Engineer: A phenylalanine, the first of two side by side in a helix, marks the site on our target, a death domain-containing protein from the sponge Amphimedon queenslandica. The binder is a helical minibinder of 83 residues.

Target sequence: MAQIFEDVCSKVLCIEDLNFVYDKVKLRIAARWKDFANSLYIRPATIDIIEANCGSSCESCLRKVLEHWLKKDYNYEFFGSPCWRRVCVAVKGGGGDPALAEDIAREHPLSASIGGESTKGKFYGEIMMCN

Starting binder: QQQQEQLEEAFERQHRQFNQMDEEEQKRQKQQYEENRKQLSEEERRKVKEMARVLLGEPTEASLMLIQKLYLRQRERRRRQQQ

This is the structural model for those sequences.
Amino acid sequence: MAQIFEDVCSKVLCIEDLNFVYDKVKLRIAARWKDFANSLYIRPATIDIIEANCGSSCESCLRKVLEHWLKKDYNYEFFGSPCWRRVCVAVKGGGGDPALAEDIAREHPLSASIGGESTKGKFYGEIMMCN
Amino acid sequence: QQQQEQLEEAFERQHRQFNQMDEEEQKRQKQQYEENRKQLSEEERRKVKEMARVLLGEPTEASLMLIQKLYLRQRERRRRQQQ
């Protein structure tokens, strides 16, 4: 399950977007909030604190995960800033819901196309053994 | 298809491994990336960045580090084949 959803919008999301993201995922993802958080690369220590503070409510835990994520309280320089593309990756991964991930991908397409198949083939030759 | 799946799996594995490292190890990984980056020409650095964007969606530290590692490995392999 290594899909990167490169055709999904990568515009940076902010804390003001919390309700939109939360409402989109809560009904289907809240039960797997911890695995979802791991797929967003929230630090394990942060996940532990969230569980200790509100672990009786998976919906509250999910909301806290998204708050930390949208505030960039994780290594965003390495993993990338919050965006709908990352939501798709996490929903399919730890969220365990590929159908929801595809729905989100259709709702938030990238406005410009990524390079064609021949460009990718050339690039794969530069970094991988072909033949 | 197969190359794409292999690259995406390597990328996901890199993310998991990096996220499990403590801060000192993460810093060492970034320092190694910066040292290895010095082995590239400006043209090669632009190519690595473009490959990260096209193959992995965007040039984050993660995608740049992975693509650069694979590029340098393949460049060394080609050099050996010329001997």

Analyst: Every structure and binding effect here is computed; none comes from measurement. Each candidate is compared with the parent, the best design so far, and substitutions are always in the binder.

Engineer: Tyr71, in helix 4, only grazes target Glu126 and Ile127. Does Tyr71Arg impair predicted binding?

Analyst: Yes, severely, and the candidate cannot be placed reliably on the target. Such light contact doesn't explain the loss; the ring may support the binder's own fold.

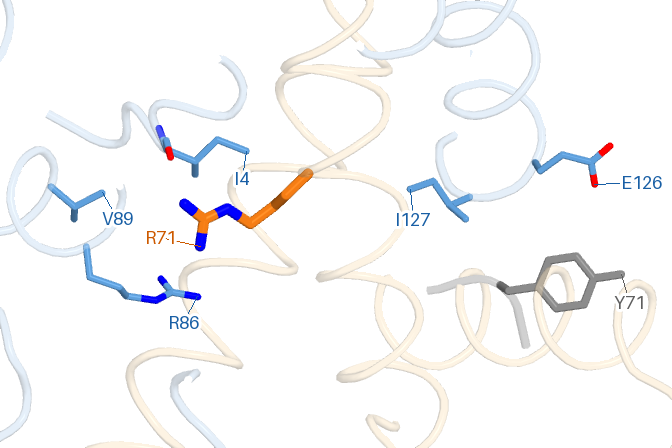
Tyr71Arg laid onto the parent's pose near target Glu126 and Ile127, with the old side chain gray, the new one orange and target residues blue. In every panel, a dashed line is a polar contact in that particular model; only those that persist from model to model count as bonds in the text.

Engineer: Glu8, in helix 1, sits near the like charge of target Glu6. What happens to affinity with Glu8Asp?

Analyst: Predicted affinity falls sharply, and no dependable pose emerges. Aspartate keeps the charge but is shorter and less suited to helices, and either could matter.

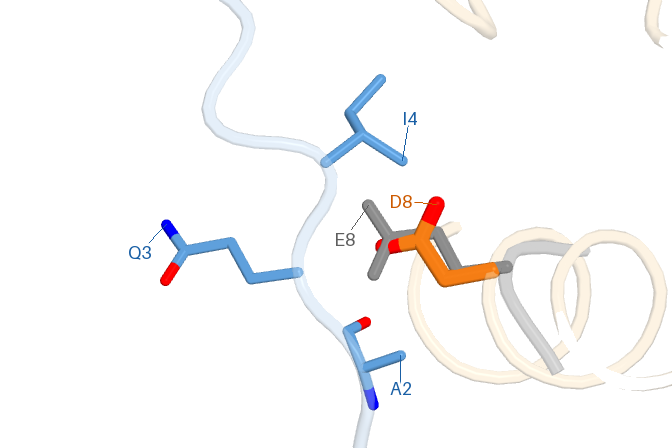
Glu8Asp with target Ala2, Gln3 and Ile4.

Engineer: Leu55, in helix 3, rests against target Lys120, Phe123 and Tyr124. Assess whether Leu55Glu is likely to gain or lose affinity.

Analyst: It is expected to lose heavily, with its placement uncertain. Despite the nearby lysine, this aromatic patch probably needs a nonpolar partner.

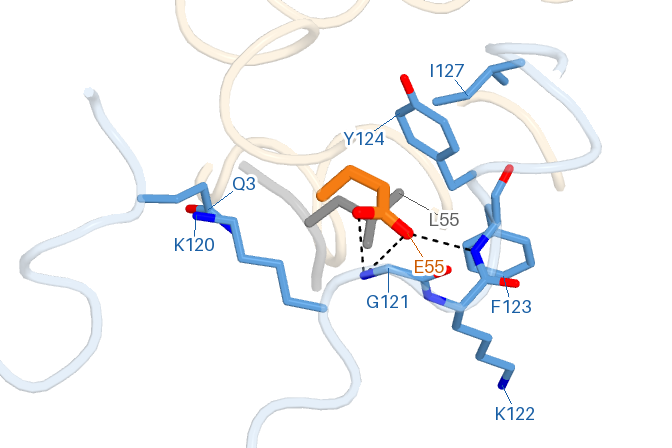
Leu55Glu with target Lys120, Phe123 and Tyr124.

Engineer: Phe11Met/Leu55His changes that leucine along with Phe11, which touches target Ile4. Does the pair weaken modelled binding?

Analyst: Yes, greatly, leaving no credible pose. A polar residue at 55 again fits the loss, but the methionine could contribute too.

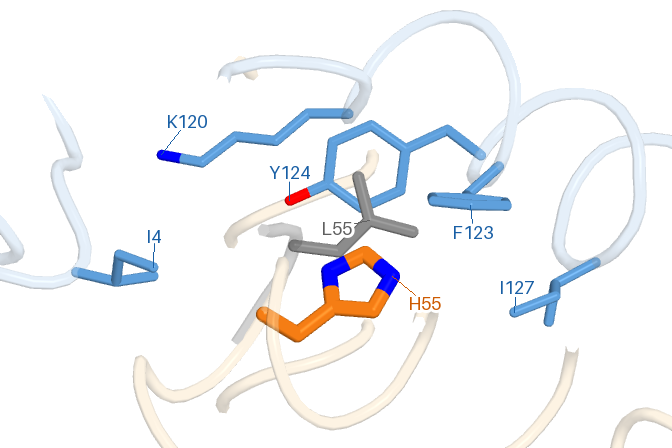
Leu55His with target Lys120, Phe123 and Tyr124.

Engineer: Glu61 lies against target Glu77 and Phe78, hydrogen-bonding backbone to backbone with Glu77. Ala62 touches Phe78 and makes a similar bond to it. What does Glu61Leu/Ala62Met do?

Analyst: Computed affinity falls. The backbone bonds survive, Met62 reaches target Phe79, and binder Lys30 pairs with target Glu77. However, binder Gln14 leaves target Phe78, and binder Gly57 loses its bond to target Arg85. The methionine may crowd the site, though neither substitution is isolated.

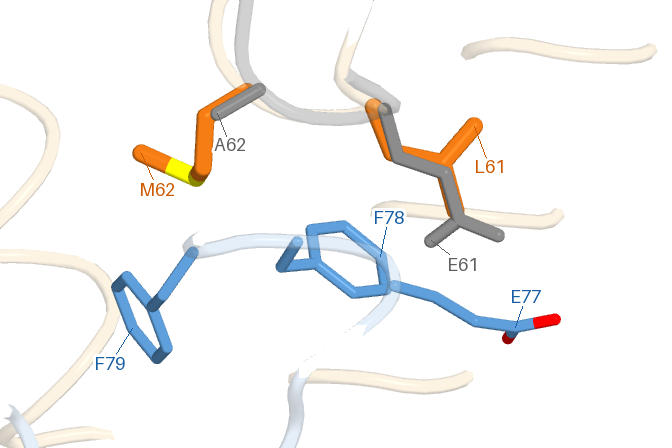
Glu61Leu/Ala62Met with target Glu77, Phe78 and Phe79.

Engineer: Gln3, near the start of helix 1, contacts target Tyr124 and Met128. Is Gln3Pro likely to gain or lose affinity?

Analyst: It is predicted to gain a great deal, and becomes the parent. Pro3 touches only target Tyr124, and the binder's hydrogen bonds to target Asn75 and Arg85 disappear, so the contacts don't explain the gain. Proline often suits a helix's first turn and may steady this end against the tyrosine ring.

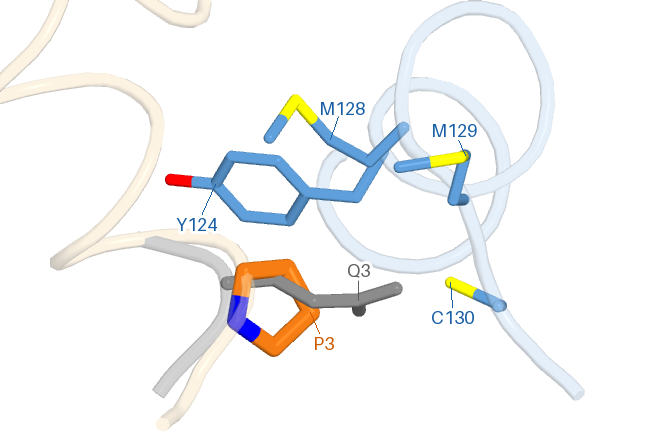
Gln3Pro with target Tyr124 and Met128.

Engineer: In this parent, Leu7 meets target Tyr124 and Ile127, while Glu8 lies against target Ala2 and Ile4. Does Leu7Met/Glu8Val impair binding?

Analyst: Yes, the predicted loss is large. Met7 adds target Met128 to its partners, and Val8 keeps its contacts without the charge repulsion, but binder Phe11 and Glu12 part from target Ile4 and Ala2. Helix 1 may sit less snugly, through either substitution.

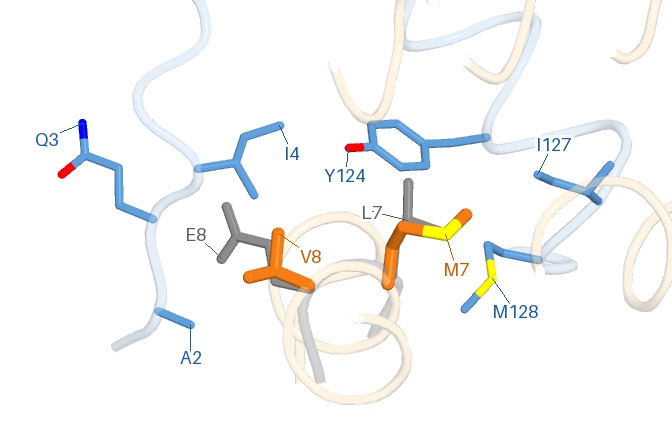
Leu7Met/Glu8Val with target Ala2, Ile4, Tyr124, Ile127 and Met128.

Engineer: Glu58, in the loop before helix 4, now forms a salt bridge with target Arg85. What happens with Glu58Ser?

Analyst: Modelled affinity drops. Serine hardly reaches the arginine, and binder Thr60 leaves target Gly80. Binder Gly57 regains its backbone bond to Arg85, but that apparently cannot replace the charge pair.

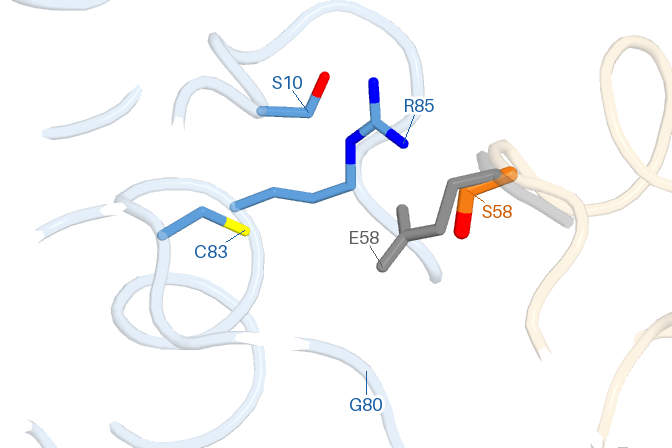
Glu58Ser with target Ser10, Gly80, Cys83 and Arg85.

Engineer: Binder Gln4 leans on target Tyr124. Assess Gln4Leu.

Analyst: It is likely to lose much of its predicted affinity. Leucine only brushes the tyrosine, and although binder Pro3 gains a backbone bond there, binder Gln6 and Glu8 lose target Met128 and Ala2. An unbranched polar side chain may fit this edge better.

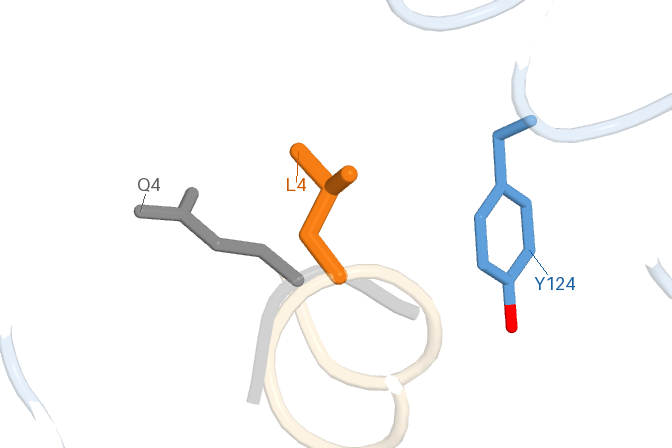
Gln4Leu with target Tyr124.

Engineer: Back to Leu7, against target Tyr124 and Ile127. Does Leu7Glu hurt binding?

Analyst: Yes, badly, in the prediction. The binder shifts, Glu7 trades target Ile127 for Met128, and binder Pro3 comes off target Tyr124. A new salt bridge between binder Glu5 and target Lys92 doesn't compensate. A charge probably sits poorly on this nonpolar surface.

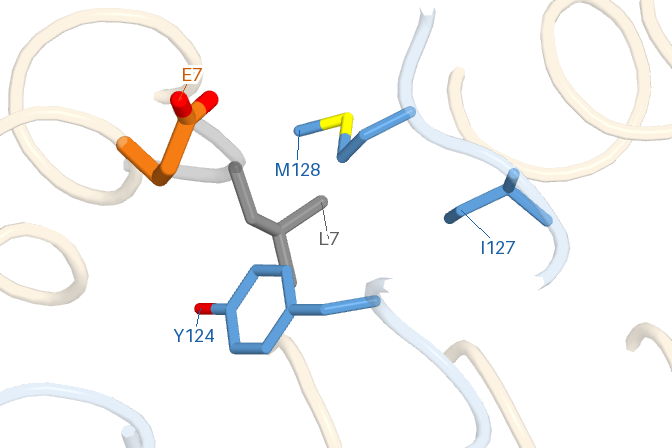
Leu7Glu with target Tyr124, Ile127 and Met128.

Engineer: Ala62 touches target Phe78 and bonds to its backbone. What happens to affinity with Ala62Leu alone?

Analyst: Computed affinity plunges, and the binder finds no convincing position. The close backbone approach probably leaves little room for a larger side chain, which also fits the methionine result.

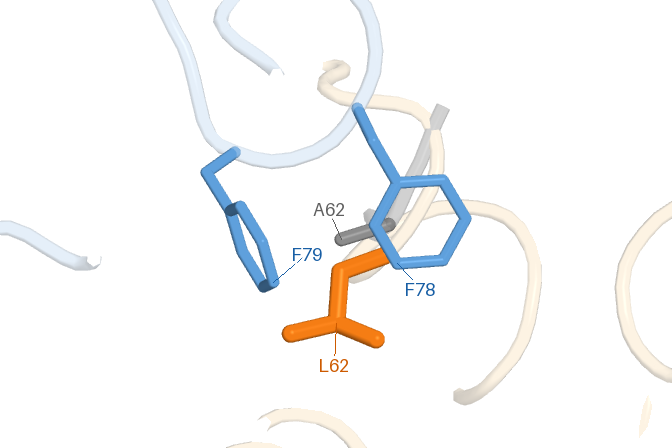
Ala62Leu with target Phe78 and Phe79.

Engineer: Gln4Glu/His15Gln changes the glutamine on target Tyr124 and the histidine against target Tyr41 and Phe79. Is a gain or a loss likely?

Analyst: A loss is predicted. Glu4 keeps the tyrosine but lies near the like charge of target Glu6. Gln15 keeps both partners and hydrogen-bonds to target Tyr41, while binder Gln14 and Leu56 lose target Phe78 and Ile4. Repulsion or the missing histidine ring could be responsible.

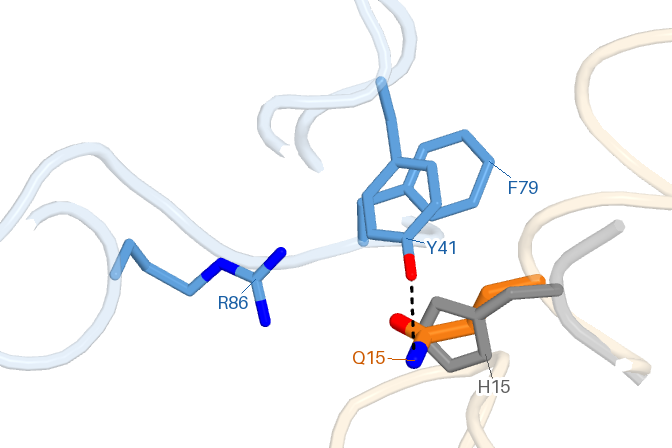
His15Gln with target Tyr41, Phe79 and Arg86.

Engineer: Asn19 also touches target Tyr41 and Phe79, and Glu61 sits on target Glu77 and Phe78. Does Asn19Gln/Glu61Gly impair binding?

Analyst: Yes, modelled binding weakens. Gln19 keeps both neighbours, and Gly61 bonds to the backbones of target Glu77 and Phe78 but has no side chain to lay against them. Lost packing or a looser helix is plausible, though the glutamine may share the cost.

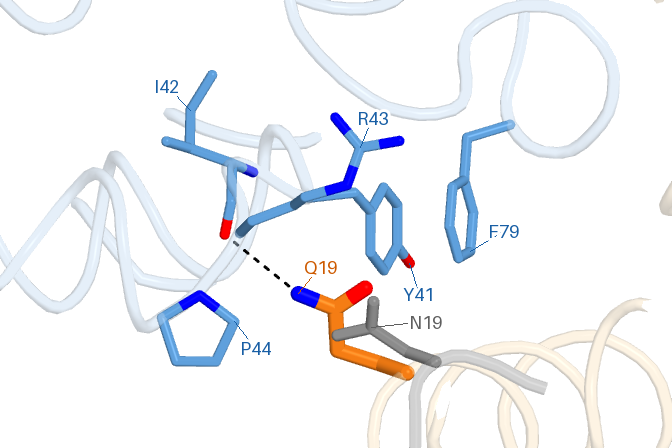
Asn19Gln with target Tyr41 and Phe79.

Engineer: Glu8Ile/Ala62Phe alters the glutamate beside target Ala2 and Ile4 and the alanine on target Phe78. What happens to affinity?

Analyst: Predicted affinity falls steeply, with no trustworthy pose. Phenylalanine could crowd position 62, and isoleucine, branched close to the backbone, could disturb helix 1. Their effects cannot be separated.

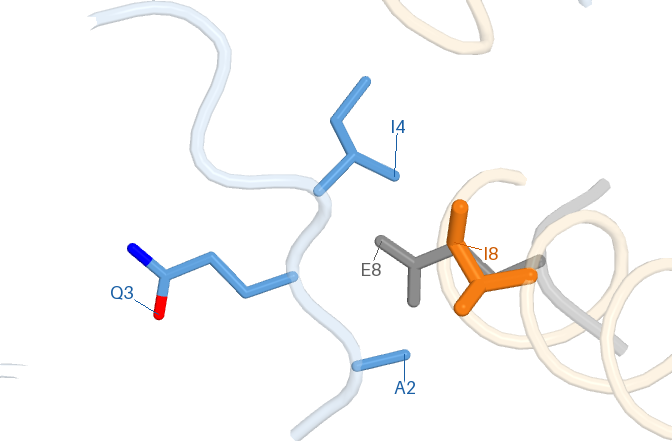
Glu8Ile with target Ala2, Gln3 and Ile4.

Engineer: Glu8 and Glu61 lie near acidic target residues, Glu6 and Glu77 respectively. Assess Glu8Asp/Glu61Gln.

Analyst: A large loss is expected, and how the candidate would dock is unclear. Glu8Asp alone had that effect on the starting design, so this says little about Gln61.

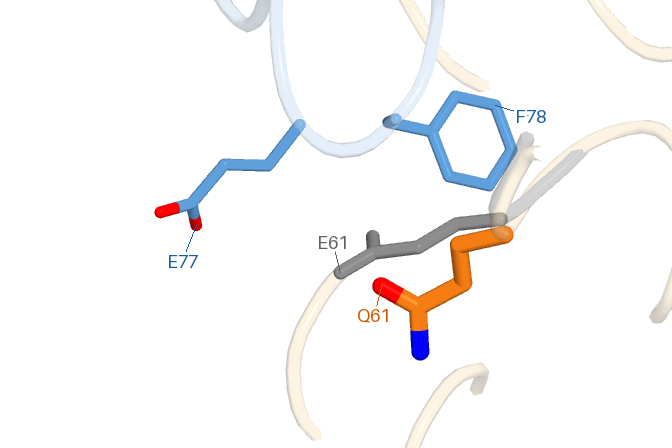
Glu61Gln with target Glu77 and Phe78.

Engineer: Glu61Leu/Ile67Leu changes the glutamate on target Glu77 and Phe78 and the isoleucine touching target Ile127. Does it impair binding?

Analyst: No, it improves predicted binding, and this candidate becomes the parent. Both leucines keep the earlier packing, the backbone bond to target Glu77 stays, and binder Tyr71 settles against target Glu126. Leu61 plausibly removes repulsion while still covering the phenylalanine, but Leu67 may contribute too. The result also points toward Met62 as the burden in the earlier Glu61Leu pair.

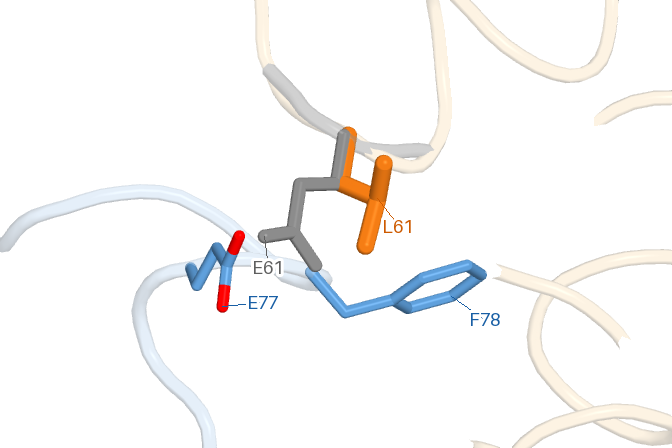
Glu61Leu with target Glu77 and Phe78.

Engineer: Pro3 rests on target Tyr124, and His15 on target Tyr41 and Phe79. What happens with Pro3Gln/His15Gln?

Analyst: Computed affinity falls a long way. Both glutamines keep those partners and new hydrogen bonds form elsewhere, but binder Gln14 and Leu56 again lose target Phe78 and Ile4. Undoing the proline probably costs, given its earlier effect, and those recurring losses suggest His15Gln does as well.

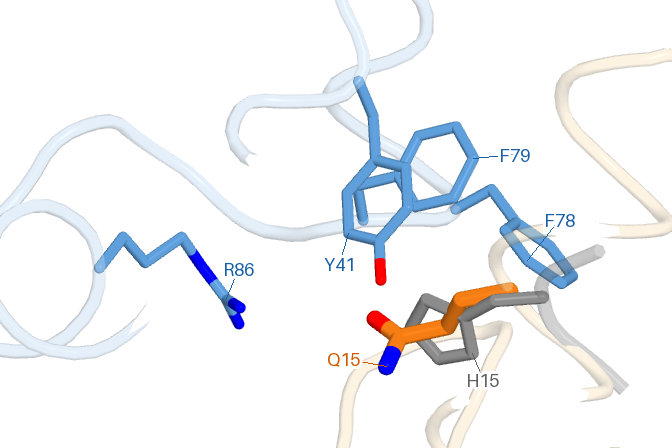
His15Gln with target Tyr41, Phe78 and Phe79.

Engineer: Leu7 lies on target Tyr124 and Ile127, and Leu56 on target Ile4. Is Leu7Tyr/Leu56Ile likely to gain or lose?

Analyst: It is predicted to lose heavily, and no reliable complex results. Tyrosine may be too bulky at 7, or isoleucine's branching may not suit 56.

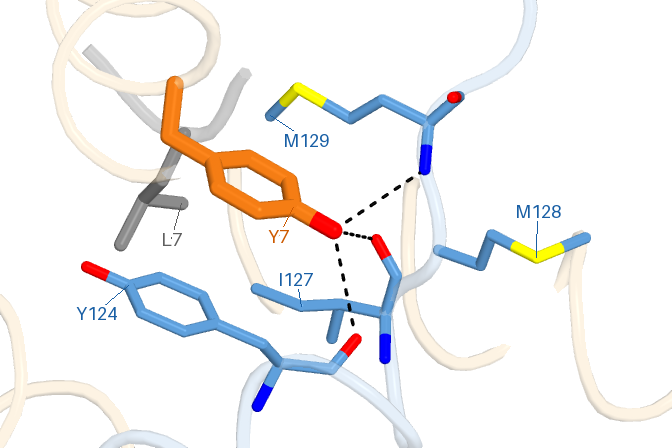
Leu7Tyr with target Tyr124, Ile127 and Met128.

Engineer: Met51, in helix 3, contacts target Phe123 and Ile127. Does Met51Leu weaken binding?

Analyst: Yes, modelled binding is much weaker. Leu51 keeps target Phe123 but exchanges Ile127 for Glu126, and binder Leu7 loses target Tyr124. Methionine's longer, flexible chain probably reaches where leucine cannot.

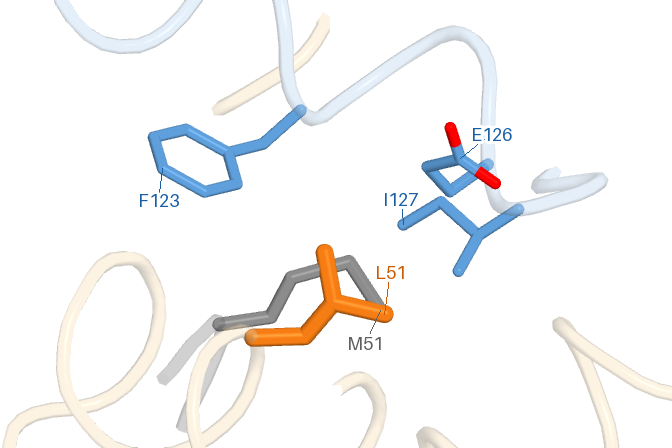
Met51Leu with target Phe123, Glu126 and Ile127.

Engineer: Which design comes out best overall?

Analyst: The one carrying Gln3Pro/Glu61Leu/Ile67Leu. It is predicted to bind far better than the start, with a confidently modelled interface.

Final binder: QQPQEQLEEAFERQHRQFNQMDEEEQKRQKQQYEENRKQLSEEERRKVKEMARVLLGEPTLASLMLLQKLYLRQRERRRRQQQ

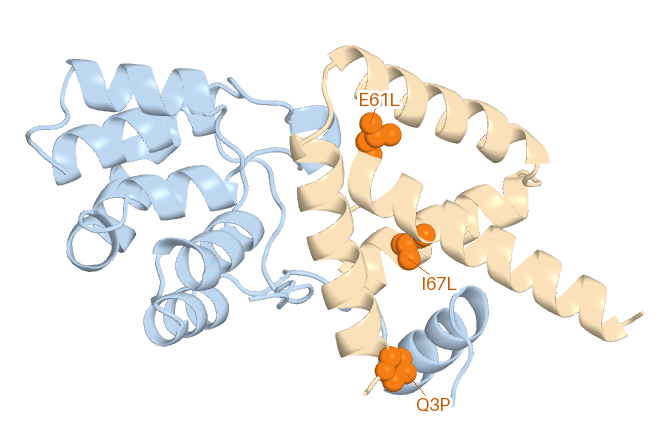
The whole final complex, with the target pale blue, the binder pale orange and the side chains that differ from the start as orange spheres.

Engineer: What does this target want from a binder?

Analyst: The predictions favor close-fitting cover of two largely nonpolar patches. At target Phe123, Tyr124 and Ile127, they favor leucine at binder positions 7 and 55, methionine at 51, and proline followed by glutamine at 3 and 4. Binder Tyr71 is worth keeping at the rim, where binder Lys47 and Arg78 pair with target Glu126.

At target Phe78, Phe79 and Tyr41, they favor a small alanine at binder position 62, with 61 and 62 bonded to the target's backbone, and binder His15, Phe18 and Asn19 alongside. Leucine at 61 and 67 is supported only as a pair, and His15 is never changed alone. Between the patches, they favor binder Glu58 opposite target Arg85, and binder Glu8 beside target Ala2 and Ile4 despite the like charge nearby.

They argue against acidic residues at binder positions 7 and 55, bulk at 62, and assuming that similar side chains are interchangeable: Glu8Asp and Met51Leu each bring a large predicted loss.